The face of this target that the binder covers is a broad patch built from helices, strands and loops. Hydrophobic and aromatic side chains make up much of it, and acidic residues are scattered among and around them. The target is a ribosomal protein S18 acetylase RimI-like enzyme from Gammaproteobacteria, possibly a single domain of it. Enzymes of this family transfer acetyl groups from acetyl-CoA.

Target sequence: MLIRPVEPSDAEPLLAMLQESGQFDDEGLLHVRDTLKNYFSGESDELWFSAEQQGLAGIAYCAPEVMTSDVWNLLMLWISPSSQRQGVGQALINQVEKELRNKHARLLLVETSSLIDFSAARAFYSKQGFINEARIRNYYAINEDKVIFTKDMQK

The binder is a 67-residue miniprotein.

Starting design: MEPTRTRRRRDPFGRAYTVSIYRDPEKPGITRTRIDYDDGDSEYYVLAADPDGPFIHDLFRSRRTRR

Predicted complex (target, then binder):
């Protein structure tokens, strides 16, 4: 399994994977395309990593948190169906953390949901040493809370 | 797909925008939110996970200028 920064040749396979997921509509795919374009320009502080294992196995996307100097937000962690339960998510997170420590980051956030659909994601973050830091009740909808996990990058 | 909910708003400087929220009741783990400014700027958010599916990701957010 190879973890490396996303490169321009990865853009179309990445967009195709997101389209096939059904989670992004056409407007959403335009937004991802523009985000990648800004990243490839070399003027972005954002981080994009791919995991390769007989093709694209997963993606991580991490960006600086607005209004802070050294806080980062994990904005996408994606594992292909054929690559699940093979340590791809852990390998991607480990690479993000390594890069953030090299950049002297203080804190890594991930924003998730209280819904049962997110229970595997929440368990994954706990296993990776994130702390369940905060809960804002009814944030996304009635009975759907915002849950924030954090990891201290200076430990 | 039609939005589940829309709201029309103005920012403090008078710029009008529309918030559109998309939820499919058959896919409760996926919420998409668009913010479309009248001048063509936009913001996009996806809150998504699938406990049995191909991905673990949470809140994707992006801002796009039409320039």
């Amino acid at each position: 399994m190879l973890i490396r920064p996303v490169e321009p040749s990865d853009a179309e396979p990445l967009l195709a994977m997101l389209q096939e997921s059904g989670q992004f509509d056409d407007e959403g795919l335009l937004h991802v395309r523009d985000t990648l374009k800004n990243y490839f320009s070399g003027e972005s502080d954002e981080l994009w990593f791919s995991a390769e294992q007989q093709g694209l196995a997963g993606i991580a996307y991490c960006a600086p948190e607005v209004m802070t100097s050294d806080v980062w937000n994990l904005l996408m962690l994606w594992i292909s169906p054929s690559s699940q339960r093979q340590g791809v998510g852990q390998a991607l997170i480990n690479q993000v953390e390594k890069e953030l420590r090299n950049k002297h980051a203080r804190l890594l956030l991930v924003e998730t949901s209280s819904l049962i659909d997110f229970s595997a994601a929440r368990a994954f973050y706990s296993k990776q040493g994130f702390i369940n830091e905060a809960r804002i009740r009814n944030y996304y909808a009635i009975n759907e809370d915002k849950v924030i996990f954090t990891k201290d990058m200076q430990k | 797909m039609e939005p589940t909910r829309t709201r029309r708003r103005r920012d403090p400087f008078g710029r009008a925008y529309t918030v559109s929220i998309y939820r499919d009741p058959e896919k409760p783990g996926i919420t998409r939110t668009r913010i479309d400014y009248d001048d063509g700027d936009s913001e996009y958010y996806v809150l998504a996970a699938d406990p049995d599916g191909p991905f673990i990701h949470d809140l994707f957010r992006s801002r796009r200028t039409r320039r």

Structures and outcomes alike were computed, not measured, so any effect on binding described here is a prediction. In the starting model, the binder's fifth strand paired with the target strand around L77, and its arginines faced acidic target residues such as D25, D34, E65 and E144. Each mutant was built from the best design so far and replaced it only if superior by the score; otherwise its mutations were dropped.

## Mutant 1: G53→M/R63→L

Combining G53→M with R63→L gave a mutant far inferior by the score to the starting design. G53, in a loop, had only grazed the target's Q84, and R63, on the sixth strand, had only grazed H31. With M53 and L63 in place, the binder could no longer be positioned reliably, so there were no new contacts to read. The old contacts were too slight to explain so large a drop.

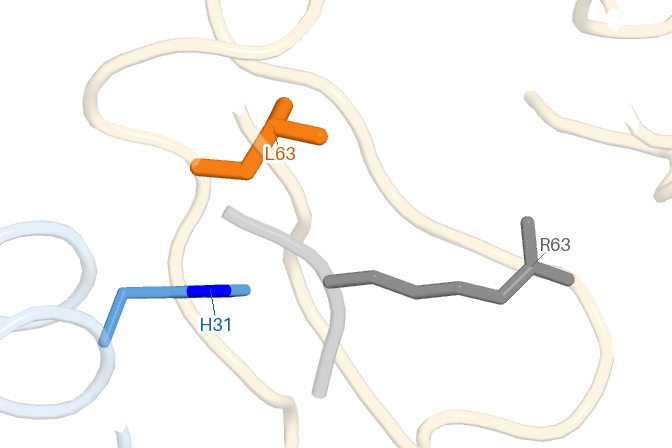
Close-up of R63→L near the target's H31, with the old side chain gray, the new one orange and the target blue, the variant being laid onto the earlier design's pose. Throughout, dashed lines are the polar contacts of just the one model drawn; a bond that most other predictions lack is treated as absent in the text.

## Mutant 2: R23→Y/L47→A

The mutations R23→Y and L47→A together were far inferior by the score. R23, in a loop, had formed a salt bridge with the target's E144, while L47, on the fourth strand, had packed against F118 and Y140. The model no longer held a trustworthy pose. A plausible reason is that tyrosine cannot replace arginine's charge and alanine fills less space than leucine, but the two losses were not separated.

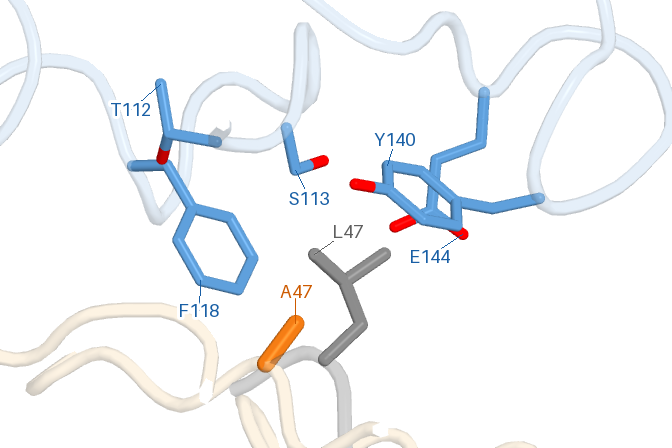
Close-up of L47→A with the target's T112, S113, F118, Y140 and E144.

## Mutant 3: L47→S/S62→K

L47→S was paired with S62→K, and by the score this mutant was far inferior too. L47 had the same packing on F118 and Y140 as before. S62, on the sixth strand, had hydrogen-bonded to the target's H31 and T35 and rested on H31. Neither set of contacts could be read reliably afterwards. Small, polar serine was probably a poor substitute for leucine beside two aromatic rings, though S62→K may have done part of the damage.

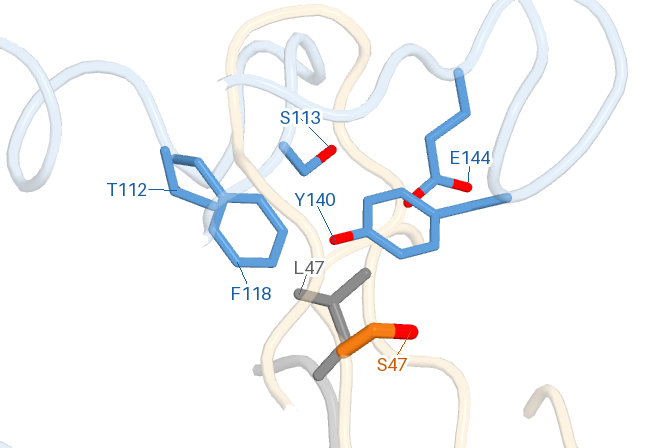
Close-up of L47→S with the target's T112, S113, F118, Y140 and E144, the variant laid onto the earlier design's pose.

## Mutant 4: S42→T/F55→S/H57→N

This mutant carried S42→T, F55→S and H57→N, and it was far inferior by the score. T42, on the fourth strand, kept the hydrogen bond to the target's H31. On the fifth strand, S55 made only slight contacts, as F55 had. The clearest loss was at position 57: H57 had packed on M76, L77 and W78 and paired backbone to backbone with L77, whereas N57 only brushed L77. The lost strand pairing may have weakened the predicted interface, but which mutation disturbed it is unclear.

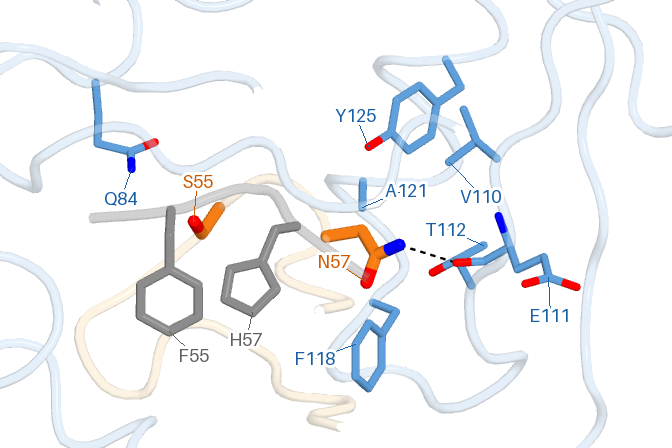
Close-up of H57→N and F55→S with the target's Q84, V110, E111, T112, F118, A121 and Y125.

## Mutant 5: G29→A/H57→N/L59→N

With G29→A, H57→N and L59→N, the mutant was superior by the score and became the best design so far. A29, in a loop, now packed on the target's D117. N57 kept the backbone pairing with L77, hydrogen-bonded to T112 and packed on A121 and Y125. L59, in the loop after the fifth strand, had packed on E111; N59 hydrogen-bonded to E111 instead and paired through its backbone with L75. A polar amide probably suits acidic E111 better than leucine does, but the gain belongs to the three mutations together.

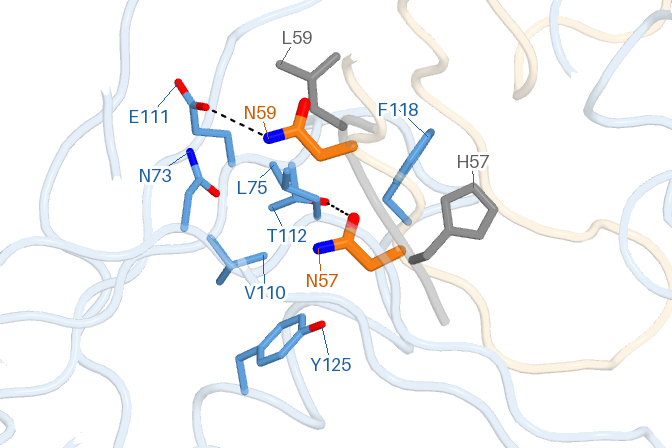
Close-up of H57→N and L59→N with the target's N73, L75, V110, E111, T112, F118 and Y125.

## Mutant 6: Y44→F/F55→S

Y44→F and F55→S, made together, were far inferior by the score. Y44, on the fourth strand, had packed among the target's F24, D25, E27, G28 and H31 and hydrogen-bonded to D25. F55 had by now settled against L77, I79, A120, A121 and F124, with backbone pairing to I79. The pose became unreliable. Losing a large aromatic side chain from that hydrophobic group may have contributed, but the pair leaves the cause open.

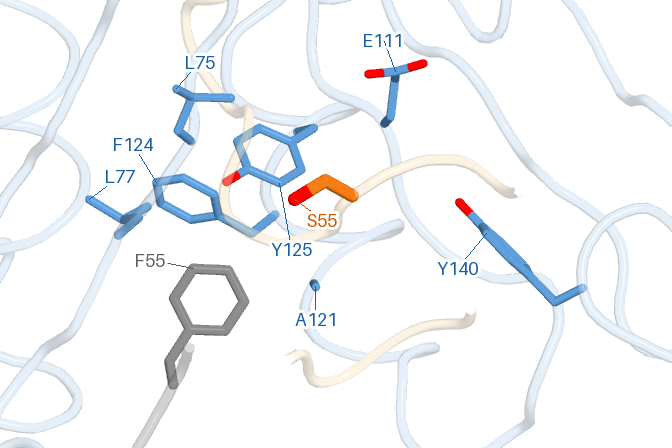
Close-up of F55→S with the target's L75, L77, E111, A121, F124, Y125 and Y140, the variant laid onto the earlier design's pose.

## Mutant 7: S42→T/F55→S/D58→T

The triple mutant S42→T/F55→S/D58→T came out level with the best design so far by the score, so it was not kept. T42 again held H31. S55 gave up all of F55's packing and its pairing with I79 for a hydrogen bond to the target's Q23. T58, on the fifth strand, also hydrogen-bonded to Q23 and still packed on F24, while the binder's R32 gained a salt bridge with D25. These new polar contacts may have offset the lost hydrophobic ones.

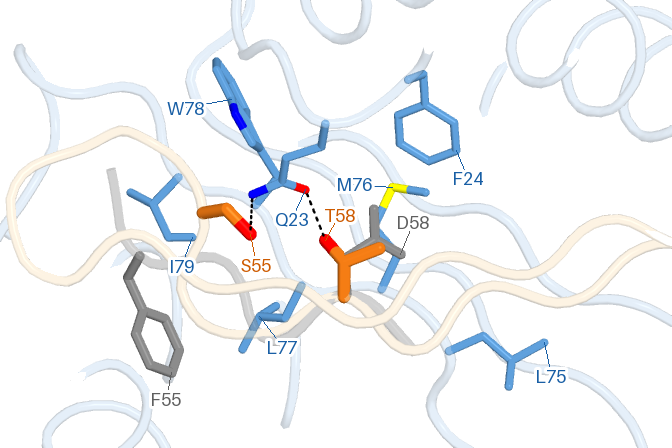
Close-up of F55→S and D58→T with the target's Q23, F24, L75, M76, L77, W78 and I79.

## Mutant 8: N57→H/D58→Q

N57→H, which restored the original histidine, was combined with D58→Q, and by the score there was nothing to separate the mutant from the best design so far. H57 kept the pairing with L77, packed on T112, F118, A121 and Y125, and hydrogen-bonded to Y125 and to the backbone of E111. Q58 still packed on F24 and M76 and added a hydrogen bond to Q23. The binder's R32 exchanged hydrogen bonds to the backbones of G22 and Q23 for a salt bridge with D25. The contacts do not show why these additions brought no gain.

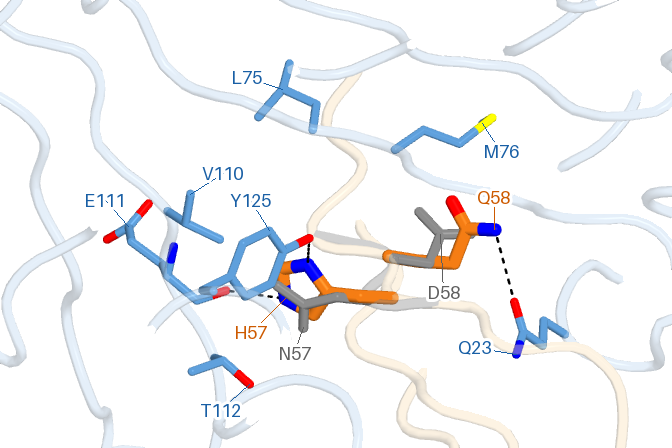
Close-up of N57→H and D58→Q with the target's Q23, L75, M76, V110, E111, T112 and Y125.

## Mutant 9: R34→E/A49→L/D50→L

R34→E, A49→L and D50→L together made a mutant that was far inferior by the score. R34, on the third strand, had packed on the target's E27. On the fourth strand, A49 had packed on F118 and D50 had scarcely met Q23. The binder lost its dependable placement. Putting a glutamate where arginine had faced E27 probably introduced charge repulsion, although the two leucines could also have been at fault.

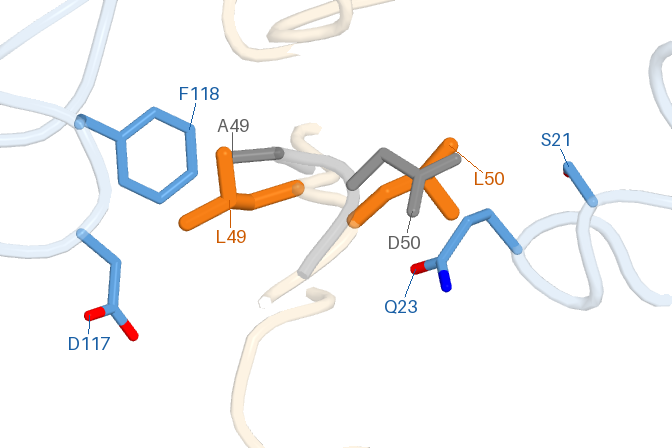
Close-up of A49→L and D50→L with the target's S21, Q23, D117 and F118.

## Mutant 10: T31→L/P54→G

The mutant with T31→L and P54→G was superior by the score, and both mutations were carried forward. T31, on the third strand, had no lasting contact with the target, whereas L31 packed on Y140. P54, at the start of the fifth strand, had packed on W78 and P81; G54 gave up that packing and paired backbone to backbone with I79. Removing proline's ring plausibly allowed this pairing. Nearby, S42 gained a hydrogen bond to E27 and F55 shifted from L77 to L18. The two mutations were not tested apart.

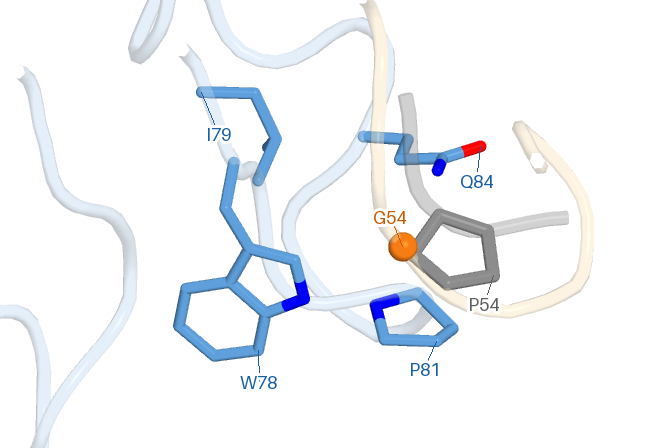
Close-up of P54→G with the target's W78, I79, P81 and Q84.

## Mutant 11: D50→P/D58→F/R64→K

D50→P, D58→F and R64→K gave a mutant that was inferior by the score, though not by the widest margins seen. P50 touched Q23 as lightly as D50 had. F58 gained broad packing on the target's L18, Q23, F24, M76 and W78. On the sixth strand, R64 had packed on L30, H31 and D34 and formed a salt bridge with D34; K64 kept only the packing on H31. Losing that charge pairing may have cost more than the new aromatic contacts returned.

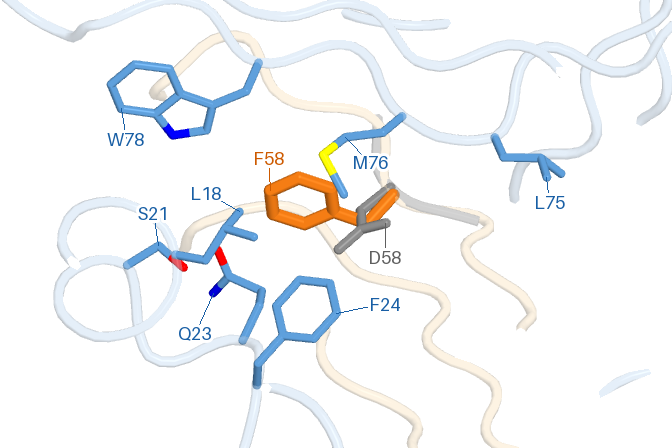
Close-up of D58→F with the target's L18, S21, Q23, F24, L75, M76 and W78.

## Mutant 12: I30→M/L47→M/A48→E

I30→M, L47→M and A48→E were tried together, and the result was far inferior by the score. I30, on the third strand, and A48, on the fourth, had both packed on the target's Q23, while L47 had packed on T112, F118 and Y140. No dependable pose remained. The larger, charged glutamate may have fitted poorly where small alanine had sat, but any of the three could be responsible.

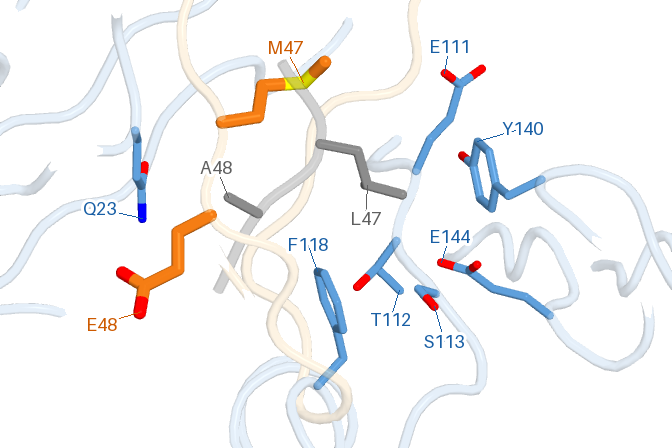
Close-up of L47→M and A48→E with the target's Q23, E111, T112, S113, F118, Y140 and E144, the variant laid onto the earlier design's pose.

## Mutant 13: I30→Y/P51→E/R61→Y

By the score, the mutant combining I30→Y, P51→E and R61→Y was far inferior. I30 had packed on Q23, and P51, in a loop, had hydrogen-bonded through its backbone to Q84. R61, on the sixth strand, had formed a salt bridge with the target's E65, hydrogen-bonded to the backbone of P64 and packed on L75. The placement was lost. Tyrosine carries no positive charge to answer E65, which is a likely but unisolated part of the cause.

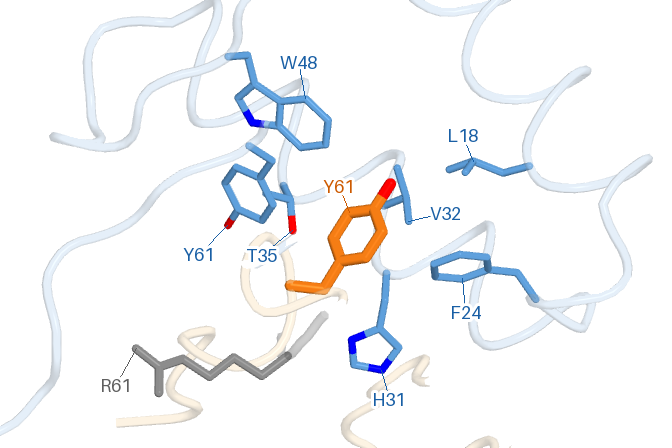
Close-up of R61→Y with the target's L18, F24, H31, V32, T35, W48 and Y61, the variant laid onto the earlier design's pose.

## Mutant 14: L47→G/F55→E

L47→G with F55→E was likewise far inferior by the score. L47 had packed on T112, F118 and Y140, and F55 on M17, L18, S21, Q23, M76 and W78. Neither could be placed with confidence after the change. A charged glutamate probably sits badly among so many hydrophobic target side chains, while glycine offers no side chain to replace leucine's packing.

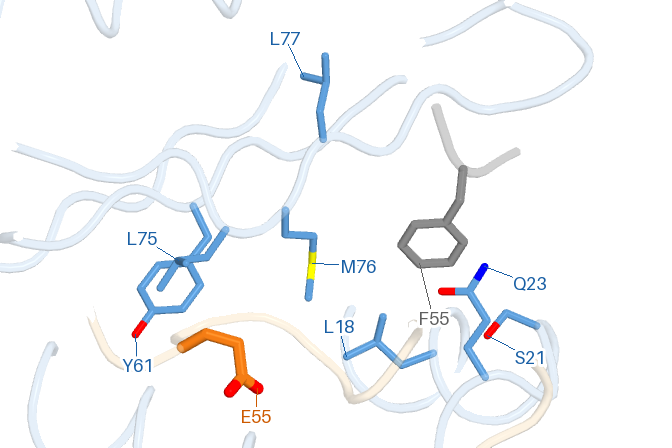
Close-up of F55→E with the target's L18, S21, Q23, Y61, L75, M76 and L77, the variant laid onto the earlier design's pose.

## Mutant 15: R34→H/Y44→F

R34→H and Y44→F produced a mutant superior by the score, and it became the best design so far. H34 kept R34's packing on the target's E27 and added a hydrogen bond to D25. F44 lost Y44's hydrogen bonds to D25 and its packing on D25 and E27, but stayed against F24, G28 and H31. The binder's R32 regained a salt bridge with D25, and F60 packed on T35. Phenylalanine may suffice beside F24 and H31 once other residues satisfy D25.

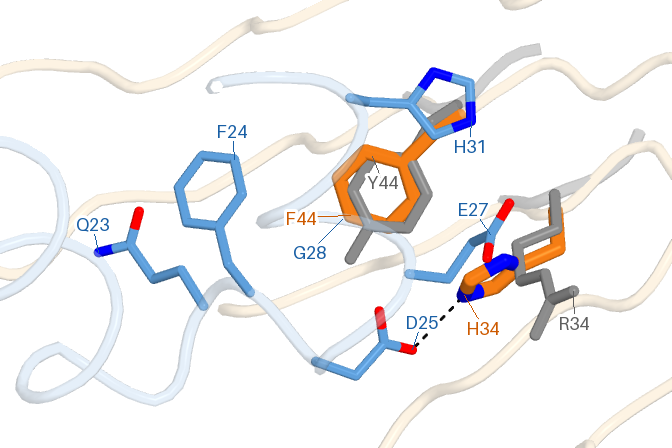
Close-up of Y44→F and R34→H with the target's Q23, F24, D25, E27, G28 and H31.

## Mutant 16: R23→I/G54→A

The pair R23→I and G54→A was far inferior by the score. R23 had held its salt bridge with E144, and G54 its backbone pairing with I79; neither contact survived in a reliable pose. Isoleucine cannot form a salt bridge, which may be part of the reason, but the small step from glycine to alanine was not tested alone.

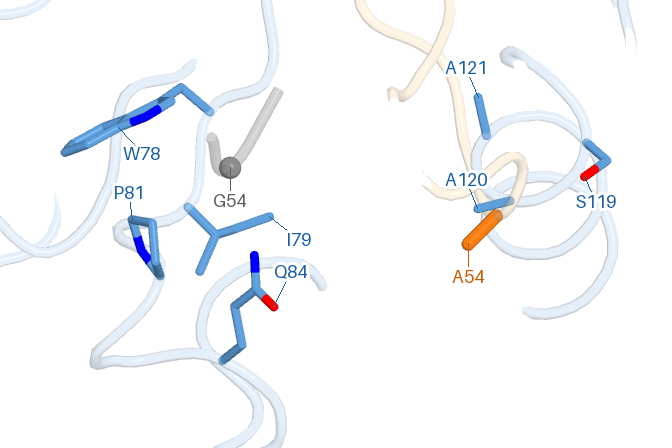
Close-up of G54→A with the target's W78, I79, P81, Q84, S119, A120 and A121, the variant laid onto the earlier design's pose.

## Mutant 17: D50→N/I56→R

D50→N and I56→R left the mutant inferior by the score. N50 lost even the faint touch on Q23. I56, on the fifth strand, had packed on the target's L77, I79, A121, F124 and Y125 and paired backbone to backbone with L77. R56 packed on Q23 and W78 instead, and backbone hydrogen bonds from P51, G53 and G54 disappeared, although F55 gained pairing with I79. A long, charged arginine was probably a poor match for I56's hydrophobic surroundings.

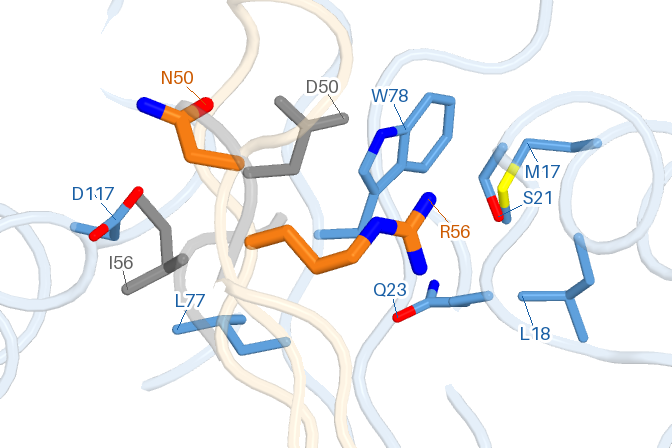
Close-up of I56→R and D50→N with the target's M17, L18, S21, Q23, L77, W78 and D117.

## Mutant 18: P28→L/R63→Q

P28→L and R63→Q together were far inferior by the score. L28, in a loop, touched L115 as lightly as P28 had, and Q63 only grazed H31 and N38. Elsewhere, S42 lost its hydrogen bond to E27, and P51 and G53 lost their backbone hydrogen bonds to Q84 and W78. Those losses may have contributed, but the contacts do not fully explain the size of the drop.

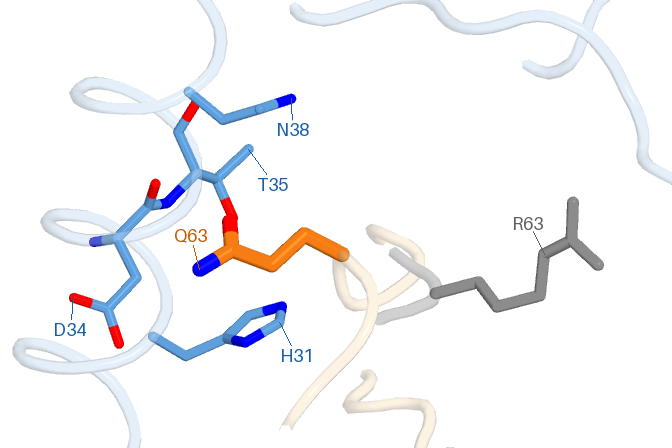
Close-up of R63→Q with the target's H31, D34, T35 and N38, the old binder laid onto the new pose.

## The overall best and what this target wants

The overall best was the R34→H/Y44→F mutant, which also carries G29→A, H57→N, L59→N, T31→L and P54→G. It was far superior by the score to the starting design, and its interface was predicted with confidence. Whether it binds in reality is unknown.

Final design: MEPTRTRRRRDPFGRAYTVSIYRDPEKPAILRTHIDYDDGDSEFYVLAADPDGGFINDNFRSRRTRR

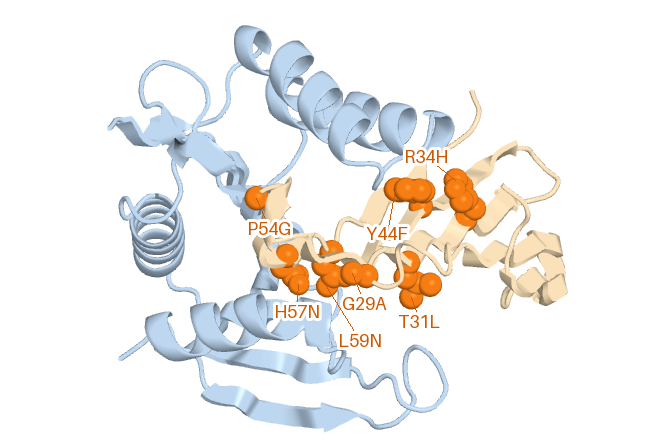
The whole final complex, with the target pale blue, the binder pale orange and the side chains that differ from the start shown as orange spheres.

The predictions favor a hydrophobic core on the binder's fourth and fifth strands. L47 faces T112, F118 and Y140, and each replacement tried there (A, S, M and G) came in a far inferior mutant, though never alone. I56 wants to stay hydrophobic against L77, I79, A121, F124 and Y125. F55 suits its hydrophobic surroundings, yet serine there was tolerated in one combination, so the position is not absolute. F44 fits beside F24 and H31.

Around that core, the predictions favor charge and polarity matched to the target: R23 toward E144, R32 and H34 toward D25, R61 toward E65, R64 toward D34, and N59 toward E111. S62 serves H31 and T35. Backbone pairing along the fifth strand, with G54 and I56 meeting I79 and L77, is worth preserving. Position 57 accepted either asparagine or histidine, and position 58 tolerated threonine or glutamine in level mutants.

What to avoid, with the doubt that shared mutations leave, is acidic side chains at positions 34, 48 and 55, loss of the arginine charge at 23 and 61, and arginine at 56. Changes at R63 also accompanied large drops that its slight contacts do not explain, so it is safer left alone.